# Editing a minibinder against a Bacillales MurNAc-LAA domain protein

The starting design is a helical, 68-residue minibinder set against a MurNAc-LAA domain-containing protein from Bacillales. All structures and outcomes here are computed predictions, untested by experiment.

Target sequence: MLTISAGHYGKGTGAKDLIDEGEEVIFVVKELAKRLKSAQIHTNIIIDQQSKNQQQNLAYLVKVHNKTNRKLDVSIHFNAVRAKTTAAIGTEVLYVNPAILPLAKKMSAAISNAGGFKNRGAKRRTDLAILNKTTAPAILIEICFVNSTKDILLYHNNQFEIFDAIVQVLLGFV

Starting binder sequence: SEEERRARAVAEAERVGRERIREIARSGDPDKLERAEILYRVFVRFAEDGDLTPERRRAIYRAFEKLL

A model of the two together, with the target as the first chain:
């Protein structure tokens, strides 16, 4: 029993450079949902397309996550830097509760290996509503950087391997 | 000059990338087309930045081939 949300609230609402994060996370969540359904894992899928600003989006995602029966909350994101680069930057997984650190580390490593990304590892963040205000253990996956040409080439070339790796880690947790 | 070499690399990336997109679009698969458009932006960005190495060029060509 998992609850997984697409970060942000549709096209143009997240980081945008080589890809549009707000749109791409919806694609990712749909691809994860197909794989989890095939593995017969009960998963709640949340895609917010009704909010009009970030405050509404964060409140909506927290509220809907907390209404579901689940063992883990997962938020799907892409990362960004201020200026574009051709250099690899990598993947990371954010968490707040120390009890979920082993999963966050395993997830970051699995995505790194599947995608060929630099492994930035698990990073604790105490300032994110989706991690702080959800009542189950939670992770936030930053797949790679939308402004890194190398990261996006890797993502494009390996995306299905990346999605499979995410699902395998989730299967091992539940 | 460096500027001229970079401009030629960008023009070539745009020409090749547009041809690949046209070929992929013939499938009528909107997901393949979206993936091809991302790959096109990556290709041109590497060329614009003077960082389209032979290795990166080969990886991009292989990625286009997978979408055909």
């Amino acid at each position: 029993m998992l609850t997984i949300s697409a970060g942000h609230y549709g096209k143009g609402t997240g980081a945008k450079d080589l890809i549009d994060e707000g749109e791409e996370v919806i694609f990712v969540v749909k691809e994860l949902a197909k794989r989890l359904k095939s593995a017969q894992i009960h998963t709640n899928i949340i895609i917010d397309q009704q909010s009009k600003n970030q405050q509404q989006n964060l409140a909506y995602l927290v509220k809907v996550h907390n209404k579901t029966n689940r063992k883990l909350d997962v938020s799907i994101h892409f990362n960004a830097v201020r200026a574009k680069t051709t250099a690899a930057i990598g993947t990371e997984v954010l968490y707040v509760n120390p009890a979920i650190l082993p999963l966050a580390k395993k997830m970051s490593a699995a995505i790194s290996n599947a995608g060929g990304f630099k492994n930035r590892g698990a990073k604790r963040r105490t300032d994110l509503a989706i991690l702080n205000k959800t009542t189950a253990p939670a992770i936030l996956i930053e797949i790679c950087f939308v402004n890194s040409t190398k990261d996006i080439l890797l993502y494009h070339n390996n995306q299905f391997e990346i999605f499979d790796a995410i699902v395998q880690v989730l299967l091992g947790f539940v | 000059s460096e500027e001229e070499r970079r401009a030629r690399a960008v023009a070539e990336a745009e020409r090749v990338g547009r041809e690949r997109i046209r070929e992929i679009a013939r499938s009528g698969d909107p997901d393949k087309l979206e993936r091809a458009e991302i790959l096109y932006r990556v290709f041109v960005r590497f060329a614009e930045d003077g960082d389209l190495t032979p290795e990166r060029r080969r990886a991009i060509y292989r990625a286009f081939e997978k979408l055909l």

The binder's second helix supplies most of the contacts, running from the target's Glu24, Phe27 and His156, past its Leu18, Thr149 and Leu153, to its Lys84 and Thr86. The following loop and third helix also touch the target.

## Alanine 36 to tyrosine, leucine 39 to glutamine

This mutant comes out far behind in the prediction, with no reliable pose. In the starting binder's second helix, Ala36 has no steady contact, while Leu39 rests against target His156. Polar glutamine may replace that packing poorly, though the bulky tyrosine could also be responsible.

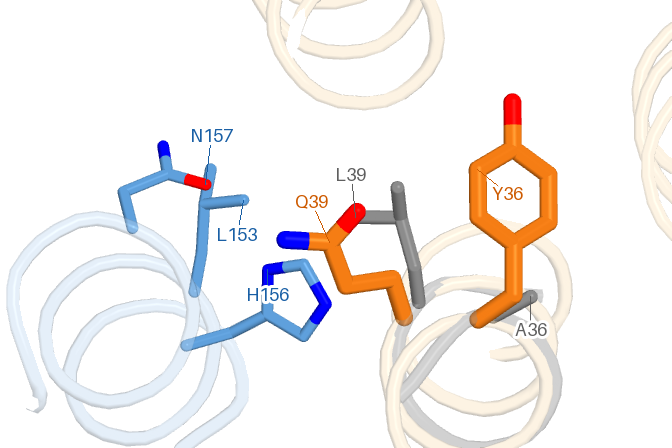
Tyr36 and Gln39 overlaid on the earlier pose near target Leu153, His156 and Asn157, with old side chains gray, new ones orange and target residues blue. In every panel, a dashed line is a polar contact in that particular model; the text goes by what most predictions agree on, which may be fewer bonds.

## Arginine 56 to valine

Predicted affinity is essentially unchanged, and the starting design remains the working design. This third-helix position grazes target Thr86 as arginine and target Leu153 as valine, which suggests it is peripheral.

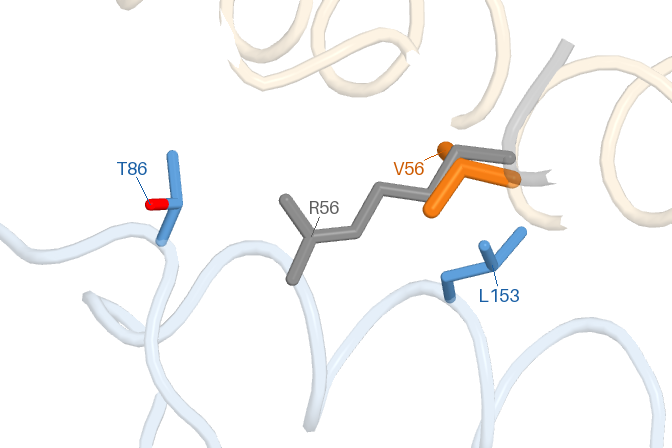
Arginine 56 to valine, with target Thr86 and Leu153.

## Arginine 35 to asparagine, leucine 67 to asparagine

Predicted affinity falls sharply, and the binder cannot be placed confidently. Its second-helix Arg35 normally forms a salt bridge with target Glu24, lies against Phe27 and hydrogen-bonds through its backbone to His156. Third-helix Leu67 only brushes target His156, so losing the arginine's reach and charge is the likelier cause.

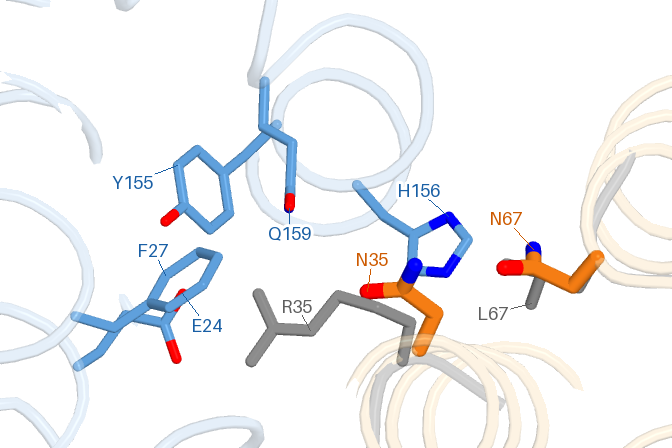
Asn35 and Asn67 overlaid on the earlier pose near target Glu24, Phe27 and His156.

## Arginine 41 to lysine, alanine 59 to tyrosine

The mutant is predicted to bind worse. Second-helix Arg41 hydrogen-bonds to the backbone of target Leu18, a residue that lysine hardly reaches. On the third helix, tyrosine turns alanine's glancing contacts with target Leu153 and Asn157 into packing and hydrogen-bonds to Asn157, apparently without compensating.

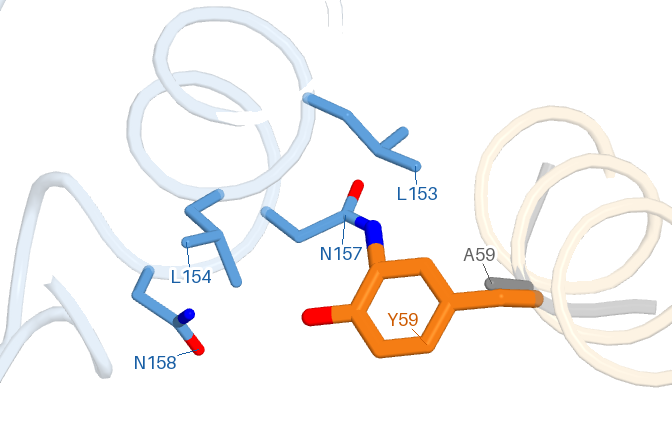
Alanine 59 to tyrosine, with target Leu153 and Asn157.

## Aspartate 51 to glutamine, alanine 63 to tyrosine

Predicted affinity decreases. In the binder's loop, glutamine still touches target Thr86 but lacks aspartate's hydrogen bond to it. Third-helix Tyr63 leans on target Asn157, which alanine only skims, while binder Ile60 loses contact with target Leu153. Either loss could matter.

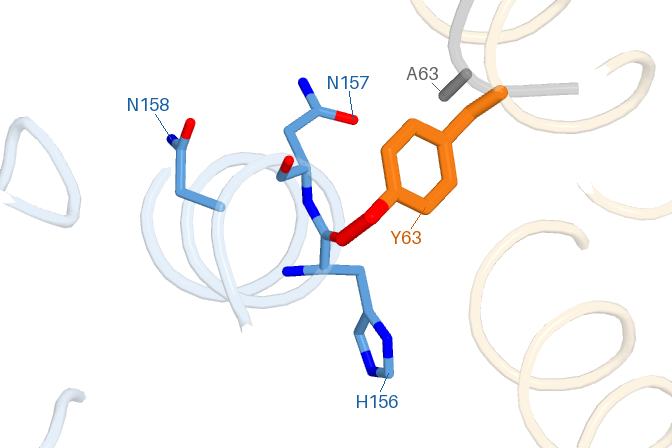
Alanine 63 to tyrosine, with target His156 and Asn157.

## Arginine 41 to lysine, alanine 59 to leucine

This pair is predicted to diminish binding. Binder Leu59 packs against target Leu153, but Lys41 again misses the backbone bond to target Leu18, and binder Asp49 loses its salt bridge with target Lys84. The shared lysine is a plausible cause in both mutants, though it is never tested alone.

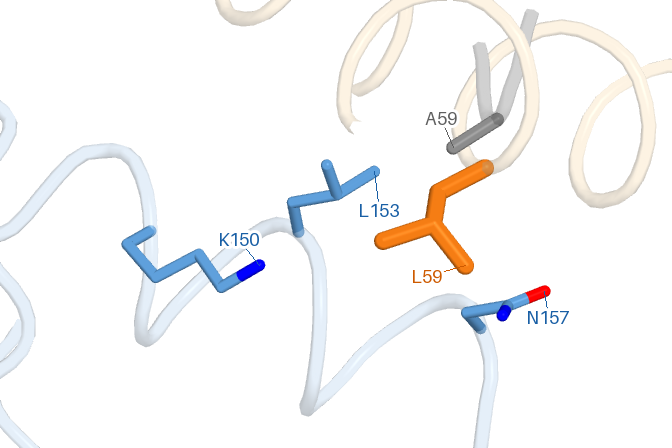
Alanine 59 to leucine, with target Lys150, Leu153 and Asn157.

## Isoleucine 38 to methionine, arginine 45 to methionine

The mutant is predicted to bind much worse and has no dependable pose. On the binder's second helix, Ile38 contacts target Ile19 and His156, while Arg45 pairs with target Asp17 and lies along Leu18, Lys84 and Thr149. Methionine cannot keep that salt bridge, although either edit may contribute.

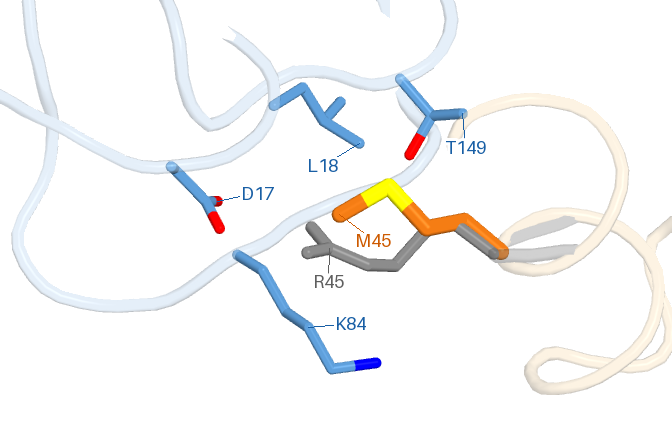
Met45 overlaid on the earlier pose near target Asp17, Leu18, Lys84 and Thr149.

## Arginine 41 to proline, phenylalanine 46 to tryptophan

Predicted affinity falls steeply, leaving the pose uncertain. Proline removes the side chain that bonds to target Leu18 and probably distorts the second helix. Further along it, tryptophan may be too large for the space Phe46 fills against target Thr86, Thr149 and Leu153.

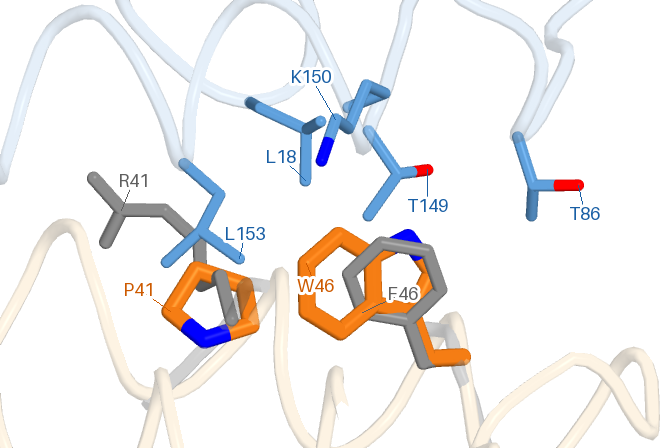
Pro41 and Trp46 overlaid on the earlier pose near target Leu18, Thr86, Thr149 and Leu153.

## Aspartate 51 to threonine, isoleucine 60 to tryptophan

These edits come out far behind in the prediction, and no convincing complex emerges. Threonine may not reproduce the loop aspartate's hydrogen bond to target Thr86, and tryptophan may crowd the spot where third-helix Ile60 meets target Leu153.

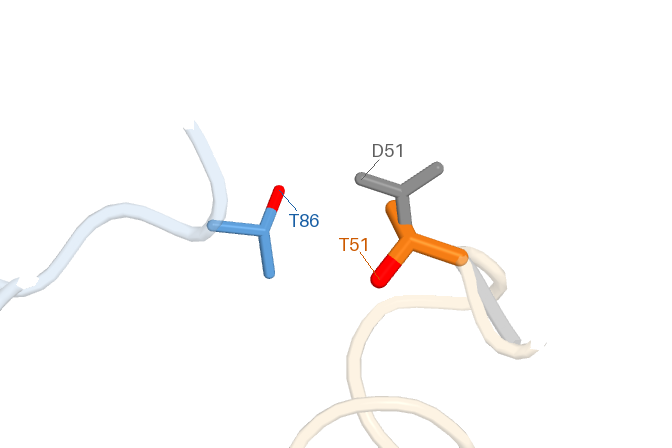
Thr51 overlaid on the earlier pose beside target Thr86.

## Arginine 35 to tyrosine

This single edit is predicted to diminish binding greatly, with no reliable placement. An aromatic ring could in principle lie against target Phe27, but it cannot form arginine's salt bridge with target Glu24, which suggests the charge matters.

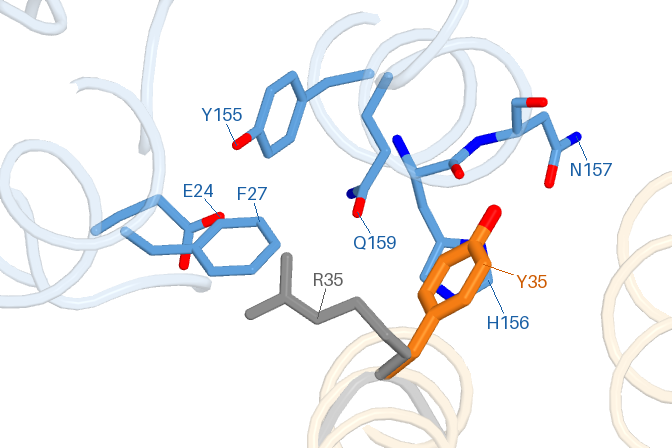
Tyr35 overlaid on the earlier pose near target Glu24, Phe27 and His156.

## Glutamate 34 to asparagine, aspartate 49 to glutamate

Predicted affinity rises, and this mutant becomes the working design. Both edits lie in the second helix. Glu34 sits close to the like-charged target Glu23, whereas neutral asparagine avoids that repulsion and just grazes target Glu24. Glu49 keeps aspartate's salt bridge with target Lys84 and its contact with Thr86, and binder Arg41 gains packing against target Leu18. Charge relief is a reasonable explanation, but neither edit is isolated.

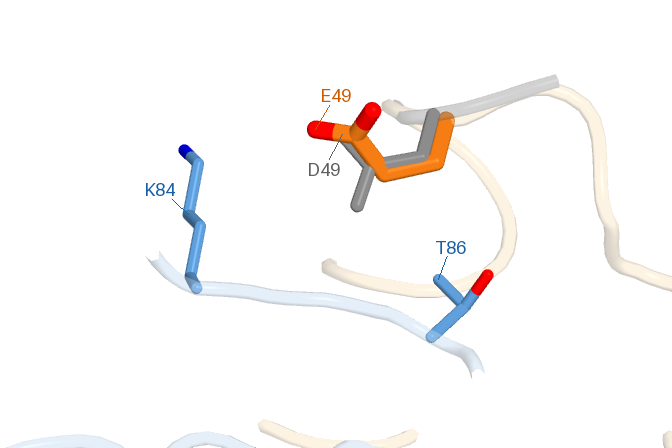
Aspartate 49 to glutamate, with target Lys84 and Thr86.

## Asparagine 34 to threonine, valine 42 to alanine

Against the new working design, predicted affinity decreases sharply and the pose becomes unreliable. Binder Asn34 makes little contact, but Val42, midway along the second helix, nestles against target Thr149, Ile152 and Leu153. Alanine probably leaves this largely nonpolar patch underfilled, though threonine may also contribute.

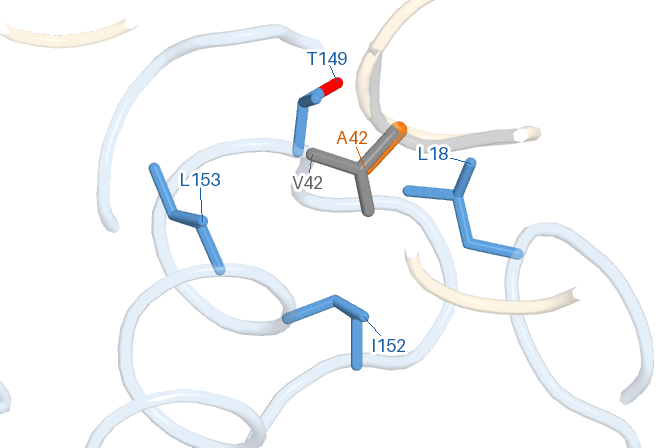
Ala42 overlaid on the earlier pose near target Leu18, Thr149, Ile152 and Leu153.

## Arginine 35 to glutamate

The mutant is predicted to bind far worse, with no trustworthy pose. Reversing the charge would replace the salt bridge to target Glu24 with repulsion and shorten the chain that reaches Phe27. Together with asparagine and tyrosine, this points to a need for a long, positive side chain.

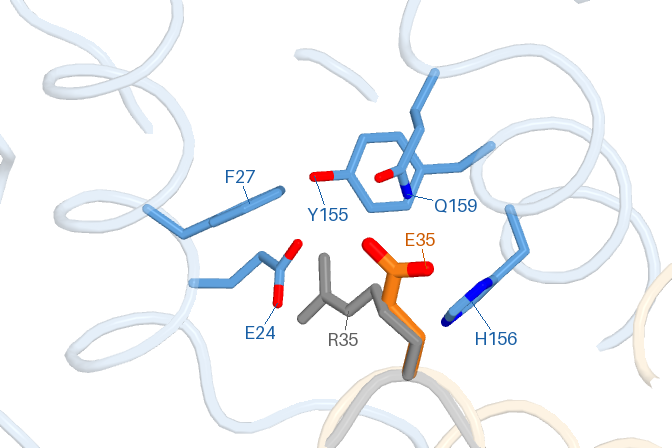
Glu35 overlaid on the earlier pose near target Glu24, Phe27 and His156.

## Isoleucine 38 to tyrosine

Predicted affinity falls a long way. Tyrosine touches target Ile19 and His156 as isoleucine does, but binder Arg41 loses both its hydrogen bond and its packing with target Leu18. The larger ring may keep the helix from seating closely.

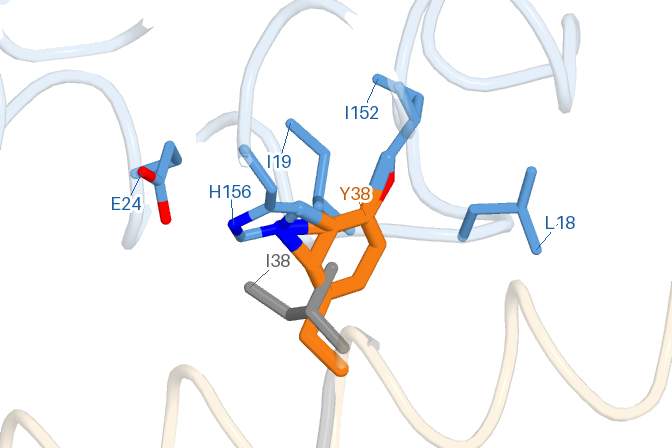
Isoleucine 38 to tyrosine, with target Leu18, Ile19 and His156.

## Isoleucine 38 to serine

Serine is predicted to boost binding and joins Asn34 and Glu49 in the working design. It gives up isoleucine's contact with target Ile19 but stays against His156, and hydrogen-bonds to both that histidine and the Leu18 backbone. Binder Asp31, Val42 and Ala59 gain packing against target Phe27, Leu18 and Leu153, respectively. A small polar side chain seems to let the surfaces settle together.

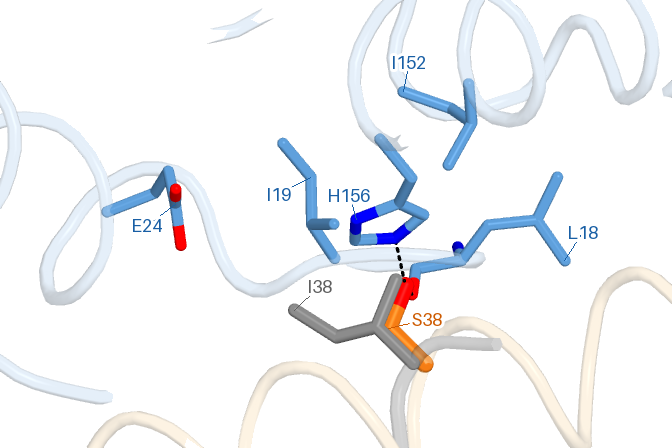
Isoleucine 38 to serine, with target Leu18, Ile19 and His156.

## Aspartate 31 to tyrosine, serine 38 to glutamine

This mutant comes out behind in the prediction. Second-helix position 31 contacts target Phe27 with either side chain. Glutamine touches target Ile19 and His156 and hydrogen-bonds to Glu24 and His156, but lacks serine's bond to the Leu18 backbone. That loss or the added bulk of either edit may explain the decline.

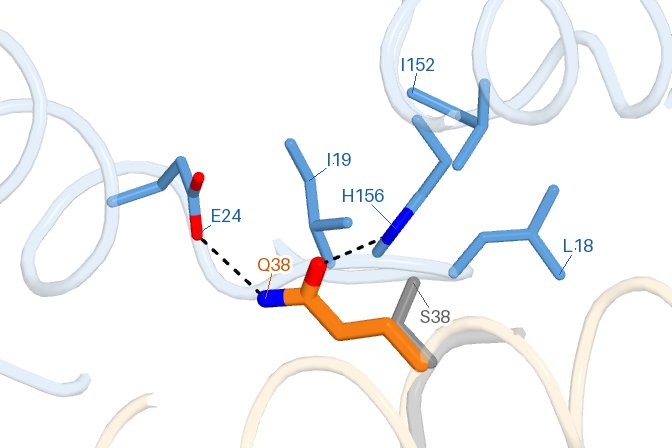
Serine 38 to glutamine, with target Leu18, Ile19, Glu24 and His156.

## Serine 38 to arginine, arginine 56 to asparagine

The pair is predicted to bind much worse, and the pose shifts. Arg38 forms salt bridges with target Glu23 and Glu24 in place of serine's hydrogen bonds. Asn56 removes a positive charge near target Lys150 and touches Leu153. However, binder Arg41 loses its hold on target Leu18, and binder Asp31 leaves target Phe27 for a spot near the target's Glu31 and Lys34. Since position 56 tolerates valine, the long arginine at 38 is the likelier cause.

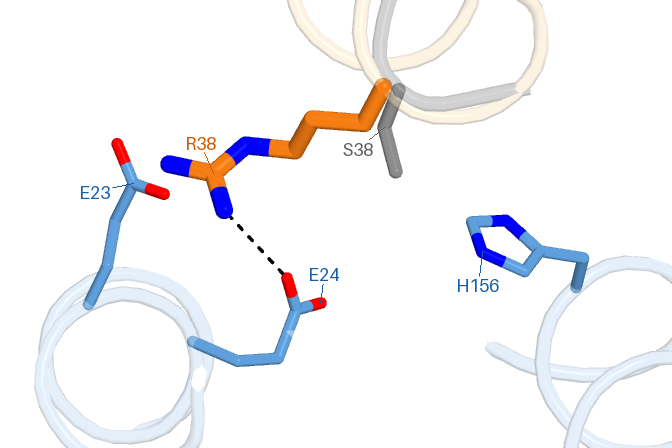
Serine 38 to arginine, with the old binder overlaid on the new pose near target Glu23, Glu24 and His156.

## The best design and what the target favors

The best design carries glutamate 34 to asparagine, isoleucine 38 to serine and aspartate 49 to glutamate. It comes out far ahead of the start in the prediction, with a confidently modelled interface.

Final binder sequence: SEEERRARAVAEAERVGRERIREIARSGDPDKLNRAESLYRVFVRFAEEGDLTPERRRAIYRAFEKLL

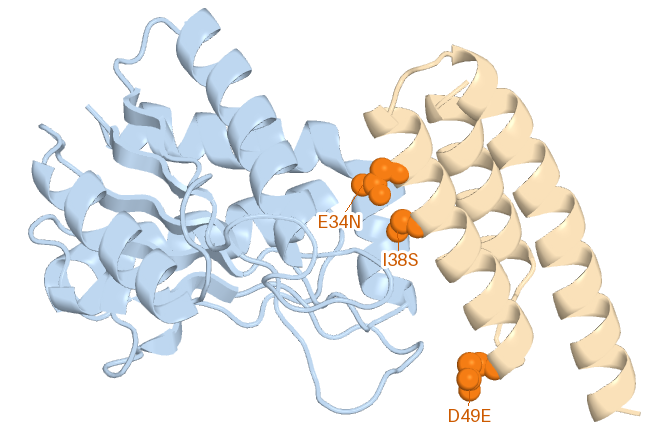
The whole final complex, with the target pale blue, the binder pale orange and the edited side chains as orange spheres.

The predictions favor a second helix that lies close to the target. The clearest preferences are arginine at binder position 35, facing target Glu24 and Phe27, and a small hydrogen-bonding serine at 38, between target Leu18 and His156.

Evidence from paired edits is less certain. It supports keeping binder Arg41 and Arg45 by the target's Asp17–Leu18 loop, binder Leu39 against target His156, and binder Val42, Phe46 and Ile60 as nonpolar packing around target Leu153. Near target Lys84 and Thr86, the favored design has acidic residues at binder positions 49 and 51, and near target Glu23 it has a neutral asparagine at 34.

The predictions argue against losing the positive charge at binder position 35, adding bulk at 38, or accepting new contacts at the expense of hydrogen bonds to the target's Leu18 backbone.